Tuning a helical minibinder against dihydroneopterin aldolase

The target was 7,8-dihydroneopterin aldolase from Legionellales, an enzyme of folate biosynthesis.

Target sequence: MSQLLIQQLKVATHIGVHAWEKRILQTVLIDIDLAYDFSNCNDCLDNTLDYALLCEKVTHFVENHQFDLIESLAHALLEYVCTTFALTRVEIRLTKPHAIRNARGITVVVRR

Starting binder, 85 residues: DIKEEIKEIYEILLDLLKKLARGDGSARKIVKQLEEIIEELIERLDEAGDDEELYEEVMEDMRSIQDFLGNIQDNMEEEIEEKRA

Predicted starting complex, target first:
């Protein structure tokens, strides 16, 4: 069973509880790790996971859904990815940069 | 007009966030400028002594932005120290 890693996908969205956060787009960082069986791809895009399409749909989902809490966004994104691509072993790490004093950011990890 | 001033602050903040996302070094100057503008607005709101719900909402929002700017500054200063080492 092989692994596919999507690293640091940058997406602008509204995230947070403060008034400015509801009006101003912030960039979140998204890492996606998933298990996939590439053994039968036969060098054909139609026979494998289309990771370009996956990234496109993830970007669109995050751009078009607003949450107050990063854990809520992370859980919703996990459900969306698993359902849309019929995946069963997915980990999503969602990072909000500069969110807390003395840290580069806060990361929520959700997995199925 | 306080609403127009808040709108200007939001526009500058958006520009800052875009520059940060792409690693633009001019972000440091914008952080300093925005801190000064917000500090002046907070002082004026405090002097007014207004107990209206709108002013309390604006004050909370401005203080939240101040915290955020401080976080950005700390992260930028850590990056500079790492390069000097």
């Amino acid at each position: 069973m092989s692994q596919l890693l999507i690293q640091q996908l940058k997406v602008a969205t509204h995230i947070g509880v403060h008034a400015w956060e509801k009006r101003i787009l912030q960039t979140v960082l998204i890492d996606i790790d998933l298990a996939y069986d590439f053994s039968n791809c036969n060098d054909c895009l139609d026979n494998t996971l289309d990771y370009a399409l996956l990234c496109e749909k993830v970007t669109h989902f995050v751009e078009n859904h607003q949450f107050d809490l990063i854990e809520s966004l992370a859980h919703a994104l996990l459900e969306y990815v698993c359902t849309t691509f019929a995946l069963t072993r997915v980990e999503i790490r969602l990072t909000k940069p500069h969110a807390i004093r003395n840290a580069r950011g806060i990361t929520v990890v959700v997995r199925r | 007009d306080i609403k127009e001033e808040i709108k200007e602050i939001y526009e500058i903040l958006l520009d800052l966030l875009k520059k940060l996302a792409r690693g633009d070094g001019s972000a440091r100057k914008i952080v300093k400028q925005l801190e000064e503008i917000i500090e002046e607005l907070i002082e004026r709101l405090d002097e007014a002594g207004d107990d209206e719900e709108l002013y309390e909402e604006v004050m909370e929002d401005m203080r939240s932005i101040q915290d955020f700017l401080g976080n950005i500054q700390d992260n930028m200063e850590e990056e500079i120290e790492e390069k000097r080492a």

The site had two parts. One ran from target His18 to Gln26 and included a short helix bearing Ala19, Trp20 and Arg23. The other was a loop from target His98 to Arg104. The starting binder laid its first helix against target Trp20, Arg23 and Ile24, while its third helix spanned both parts. All structures here were modeled and all binding effects are predictions, with nothing measured. Each round made one or more swaps in the incumbent, the best binder up to that point.

1. Asp61 to Tyr changed a third-helix residue that lay against target Ala19 and Trp20 and hydrogen-bonded to the Trp20 backbone. The variant underperformed the incumbent by a wide margin in silico and could not be placed reliably on the target. A bulky ring probably could not stand in for a small carboxylate so close to the target's main chain.

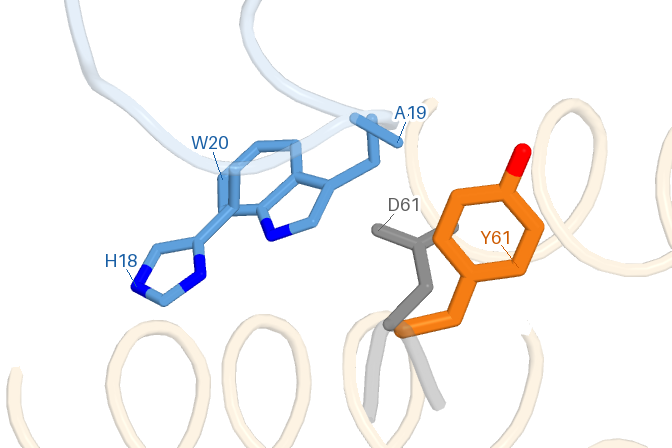
Asp61 to Tyr, overlaid on the earlier pose near target His18, Ala19 and Trp20, with the old side chain gray, the new one orange and target residues blue. Throughout, dashed lines are the polar contacts of just the one model drawn; only those that persist from model to model count as bonds in the text.

2. Leu17 to Ala, Asp61 to Val and Asn71 to Arg came together. Leu17 had only grazed target Trp20 and Ile24 through Gln26, and Asp61 had bonded to the Trp20 backbone. Asn71 had rested on target His98 and Ile100, with a hydrogen bond to the His98 backbone. In silico the combination underperformed badly, yielding no trustworthy binding mode. Valine cannot accept a hydrogen bond, and arginine brought positive charge toward an arginine-bearing loop, so either may have contributed.

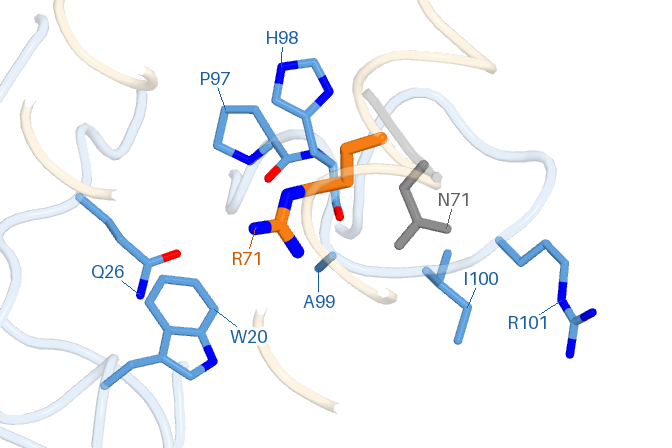
Asn71 to Arg, overlaid on the earlier pose, with target Trp20, Gln26 and Pro97 through Arg101.

3. Ser64 to His, Ile65 to Thr and Asn71 to Ser altered the third helix. Ser64 had hydrogen-bonded to target His18 and Trp20, Ile65 had leaned on Trp20, and Asn71 had held the His98 backbone. This variant underperformed severely in silico, and its placement was uncertain. Crowding at 64, lost nonpolar surface at 65 and shorter reach at 71 were all plausible causes.

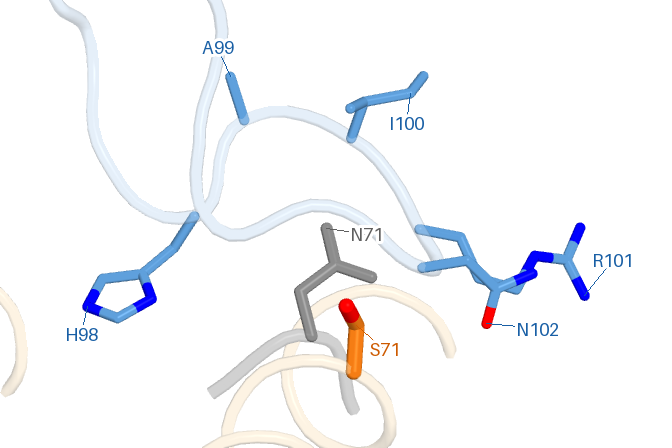
Asn71 to Ser, overlaid on the earlier pose, beside target His98 through Asn102.

4. Asp61 to Leu, Ser64 to Trp and Asn71 to Phe put hydrophobic side chains in place of residues that hydrogen-bonded to target Trp20, His18 and His98. The result underperformed heavily in silico, with no dependable docking. Added nonpolar bulk apparently could not replace those polar contacts, though no single swap could be blamed.

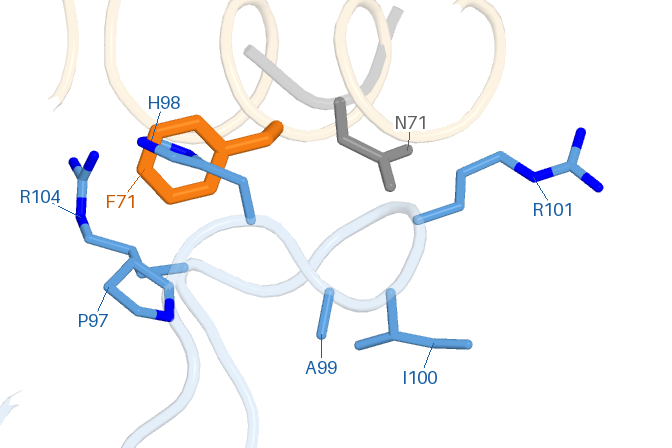
Asn71 to Phe, overlaid on the earlier pose, with target Pro97 through Arg101 and Arg104.

5. Asp61 to Glu lengthened the acid at the target Trp20 backbone, and Phe68 to Trp enlarged a ring touching target Trp20 and His98. The pair ran about level with the incumbent in silico and was not kept. Glu61 hydrogen-bonded to the backbone of target Ala19 and Trp20, and Trp68 retained the old ring's partners. On the first helix, Tyr10 left the interface while Glu11 and Leu14 engaged target Arg23. Preserving a carboxylate and an aromatic ring probably explained the tolerance.

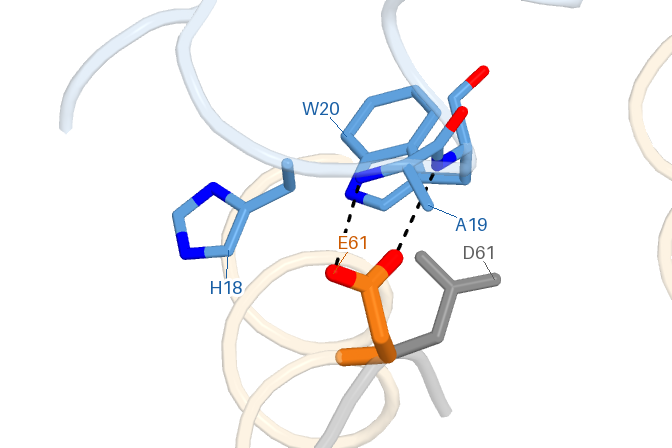
Asp61 to Glu beside target His18, Ala19 and Trp20.

6. Ile65 to Val trimmed a side chain resting on target Trp20, while Asn75 to Leu replaced an amide that touched and hydrogen-bonded to target His98. The variant underperformed in silico, and the model gave it no reliable position. Thinner cover for Trp20 or the loss of a polar group at 75 might have been responsible.

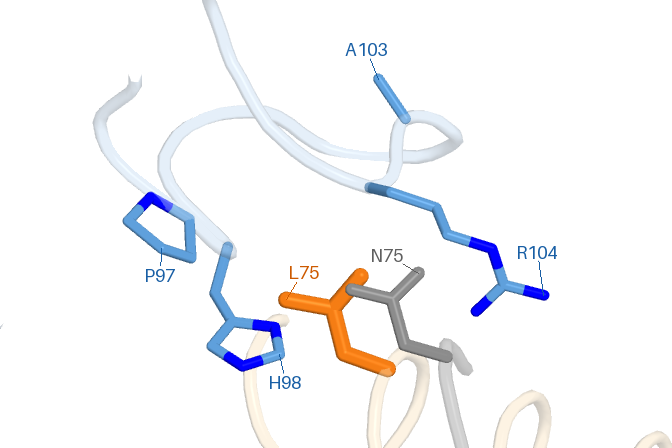
Asn75 to Leu, overlaid on the earlier pose, near target Pro97, His98, Ala103 and Arg104.

7. Glu79 to Asp shortened a third-helix acid that had only brushed target Arg104. It outperformed the starting binder in silico and became the incumbent. Asp79 formed a salt bridge with that arginine, binder Glu78 settled against it, and binder Asp67 paired with target Arg101. Since the charge was unchanged, the gain likely came from better placement of the carboxylate.

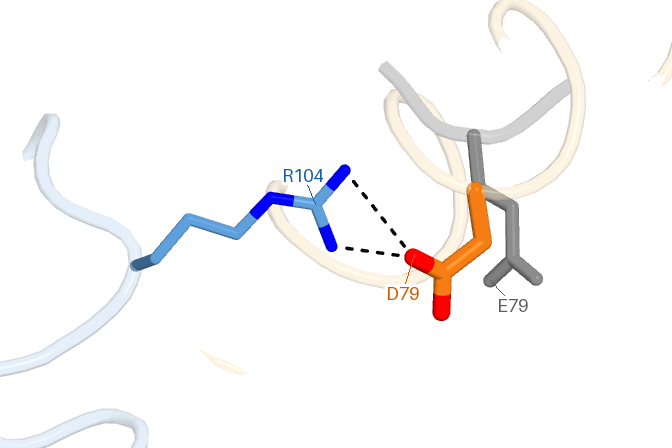
Glu79 to Asp next to target Arg104.

8. Phe68 to Thr and Ile72 to Thr changed neighbors on the third helix. Both had contacted target His98, and Phe68 had also met Trp20. In silico the variant underperformed drastically, without a credible bound arrangement. Small, polar threonines probably left the target's rings poorly covered, and their modest helix propensity may have added to the cost.

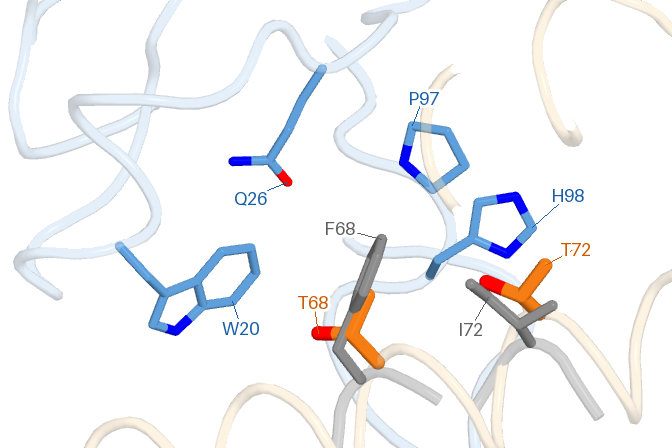
Phe68 to Thr and Ile72 to Thr, with target Trp20, Gln26, Pro97 and His98.

9. Glu36 to Thr changed a second-helix residue with no lasting contact with the target. The variant roughly matched the incumbent in silico and was set aside. Thr36 also stayed clear of the target, consistent with a position that mattered little to the interface.

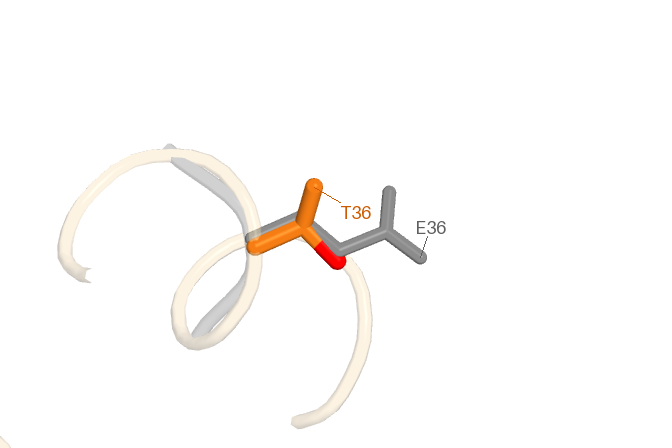
Glu36 to Thr, with no target residue near enough to draw.

10. Asp67 to His replaced the salt-bridge partner of target Arg101. Asn75 to His replaced a residue that by now hydrogen-bonded to both target His98 and Arg104. Together they underperformed by a large margin in silico, leaving the binding mode unresolved. Histidine cannot supply a negative charge for Arg101 and may have fitted poorly at 75, but the effects were not separated.

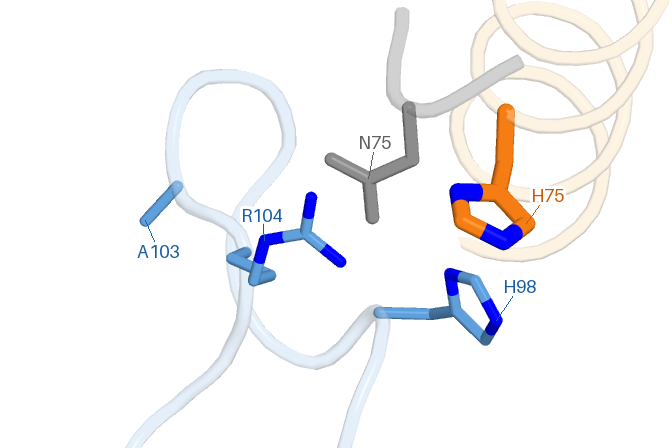
Asn75 to His near target His98, Ala103 and Arg104.

11. Lys3 to Arg changed a first-helix residue away from the target, and Asn75 to Tyr changed the contact with target His98 and Arg104. This pair outperformed the incumbent in silico, and both swaps were carried forward. Arg3 remained out of contact. Tyr75 lay against target Ala103 and Arg104 and hydrogen-bonded to the backbone of Asn102 and Arg104. The binder also shifted: Tyr10 and Leu13 left target Trp20, second-helix Leu34 and Ile37 took their place, and Gln33 met target Ile24. Tyrosine seemed the likelier contributor, offering the loop both a broad ring and a hydroxyl.

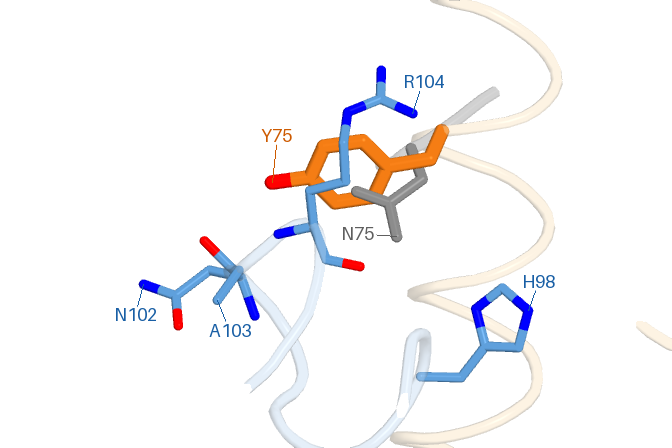
Asn75 to Tyr with target His98, Asn102, Ala103 and Arg104.

12. Phe68 to Tyr added a hydroxyl to a ring now touching target Trp20, Ile24, Gln26 and His98. Asn71 to Ala removed an amide bonded to target His98 and to the backbone of Ile100, Arg101 and Ala103. The variant underperformed in silico. Tyr68 kept the same partners, but Ala71 merely touched His98 and Arg101, and binder Tyr75 lost its backbone hydrogen bonds. The missing amide was the more likely cause, although it was not tested alone.

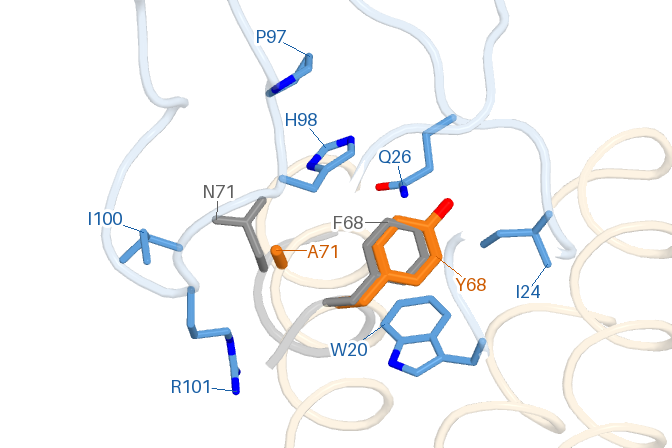
Phe68 to Tyr and Asn71 to Ala among target Trp20, Ile24, Gln26, Pro97, His98, Ile100 and Arg101.

13. Lys18 to Arg, Asp24 to Glu and Asp74 to Gln were combined. Binder Lys18, on the first helix, and Asp24, in a loop, had no persistent target contacts, while Asp74 had a salt bridge with target Arg101. The combination outperformed the incumbent in silico and replaced it. Arg18 touched target Ile24 and hydrogen-bonded to the Arg23 backbone, despite the nearby like charge. Glu24 stayed free, and Gln74 only skimmed target Arg101 and Asn102. The second helix withdrew as binder Glu11 paired with target Arg23 and Leu14 covered Trp20 and Arg23. This first-helix grip may have outweighed the lost salt bridge.

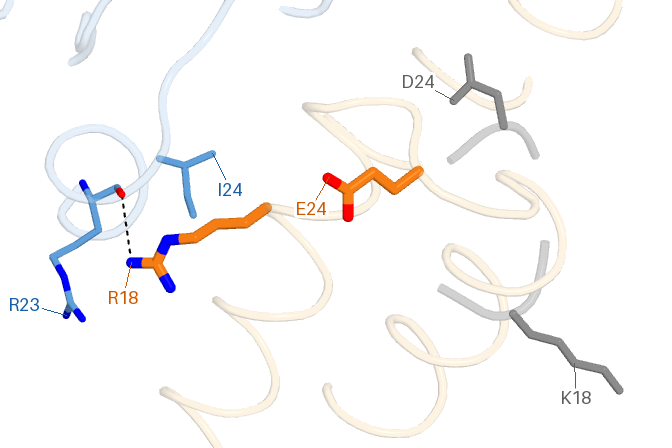
Lys18 to Arg and Asp24 to Glu near target Arg23 and Ile24, with the old binder overlaid on the new pose.

14. Tyr75 to Asn restored the original residue where the ring had lain on target Ala103 and Arg104 and bonded to the loop backbone. The reversion underperformed in silico. Asn75 made only glancing contact with target Pro97, His98, Ala103 and Arg104. This lone swap showed that tyrosine mattered in this background, probably through its reach and packing surface.

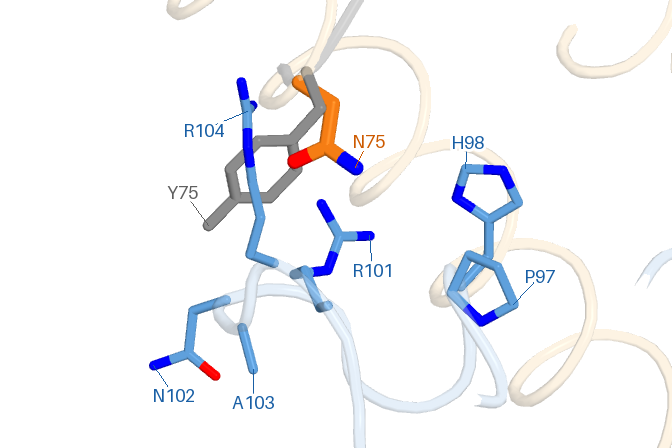
Tyr75 to Asn beside target Pro97, His98 and Arg101 through Arg104.

15. Leu14 to Ile reshaped a side chain touching target Trp20, Arg23 and Ile24, and Gly70 to Tyr added a ring where the third helix had scarcely met target Arg101. In silico the pair outperformed the incumbent, and both were retained. Ile14 kept Trp20 and Arg23 but let go of Ile24, while Tyr70 lay against Arg101. An aromatic face suits arginine, and replacing glycine tends to steady a helix, though the credit could not be divided between the swaps.

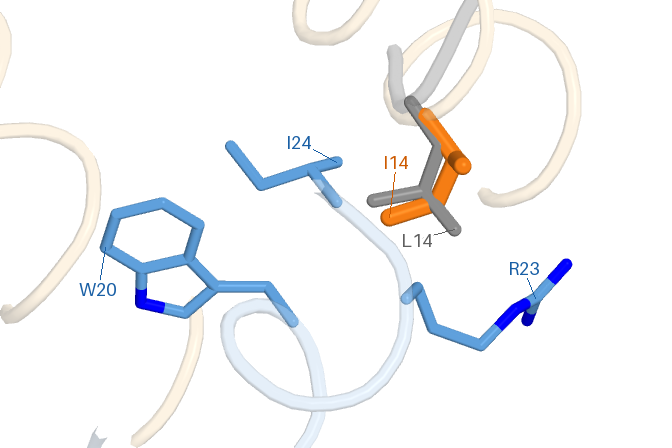
Leu14 to Ile with target Trp20, Arg23 and Ile24.

16. Ile65 to Tyr enlarged a contact with target Trp20, and Tyr70 to Ala removed the ring on target Arg101. The variant underperformed sharply in silico and could not be docked with any certainty. Earlier designs had docked with glycine at 70, so crowding at 65 seemed the stronger suspect.

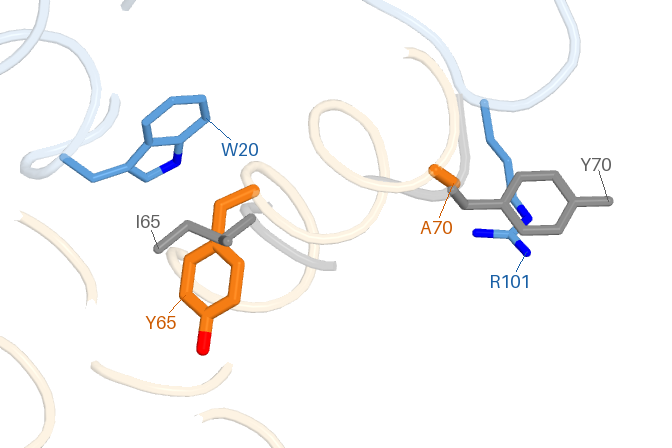
Ile65 to Tyr and Tyr70 to Ala with target Trp20 and Arg101.

17. Arg18 to Ser, Arg22 to Pro and Tyr75 to Asn were made together. Binder Arg18 had held target Arg23 and Ile24, Arg22 had no regular partner, and Tyr75 had covered target Ala103 and Arg104. The variant underperformed in silico. Neither Ser18 nor Pro22 engaged the target, while Asn75 touched Arg104 and bonded to its backbone. The binder shifted, trading the Glu11 and Ile14 contacts for second-helix ones. Losing tyrosine probably hurt again, perhaps along with the loosened first helix.

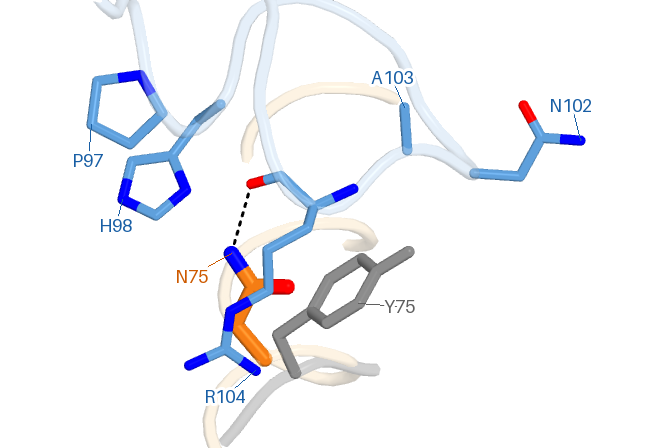
Tyr75 to Asn near target Pro97, His98 and Asn102 through Arg104.

18. Ser26 to Lys changed a binder loop residue that had no sustained target contact. It underperformed in silico and was dropped. Lys26 made no contact either, yet Glu11 and Ile14 released the target while Gln33, Leu34 and Ile37 engaged it. A similar arrangement had accompanied the gain in round 11, so the contacts did not explain this result.

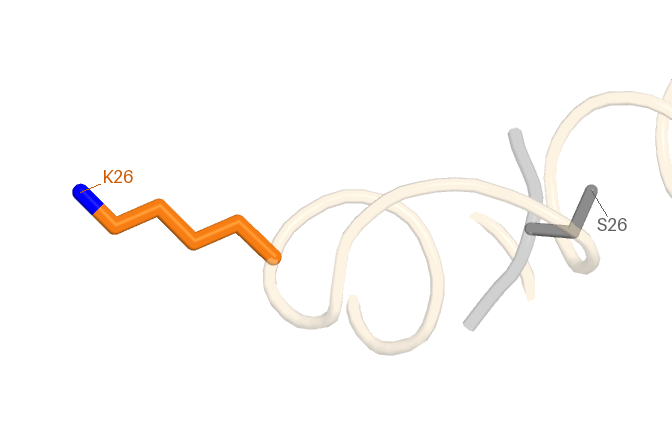
Ser26 to Lys, with the old binder overlaid on the new pose and no target residue near enough to draw.

The best design overall came from round 15. It outperformed the starting binder by a wide margin in silico, with a confidently predicted interface. It carried Lys3 to Arg, Leu14 to Ile, Lys18 to Arg, Asp24 to Glu, Gly70 to Tyr, Asp74 to Gln, Asn75 to Tyr and Glu79 to Asp.

Final binder: DIREEIKEIYEILIDLLRKLARGEGSARKIVKQLEEIIEELIERLDEAGDDEELYEEVMEDMRSIQDFLYNIQQYMEEDIEEKRA

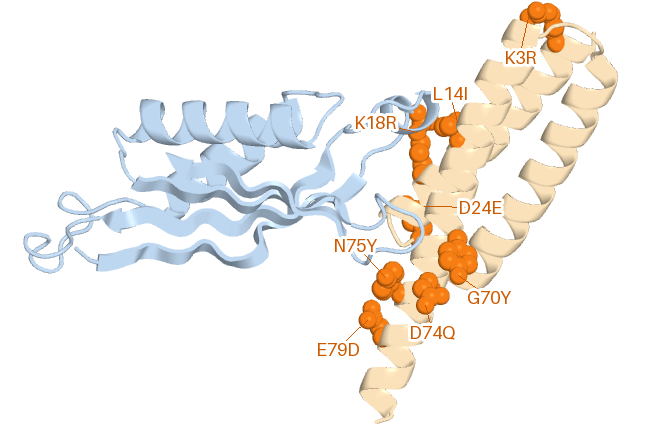
The final complex, with the target pale blue, the binder pale orange and side chains that differ from the start as orange spheres.

Around target His18 and Trp20, the predictions favored a carboxylate at binder position 61 for the exposed backbone and a small hydrogen-bonding serine at 64. Nonpolar cover for Trp20 came from binder Ile14, Ile65 and Phe68, with Phe68 and Ile72 also covering target His98. Binder Glu11, Leu17 and Arg18 held the edge at target Arg23 and Ile24.

Along the target's His98 to Arg104 loop, the predictions favored an amide at binder 71 for the backbone and tyrosine at 75. They also favored acids facing the arginines: binder Asp67, beside Tyr70, for target Arg101, and Glu78 and Asp79 for target Arg104. Single swaps supported the choices at 61, 75 and 79, while the rest relied on combined swaps or modeled contacts.

The predictions disfavored variants that put hydrophobic residues at 61, enlarged 64, resized 65, removed the amide at 71 or placed threonines at 68 and 72. Lysine at binder 26 was disfavored too, despite making no contact. Overall, they favored a snug nonpolar patch over the target's rings, bordered by well-placed hydrogen bonds and salt bridges.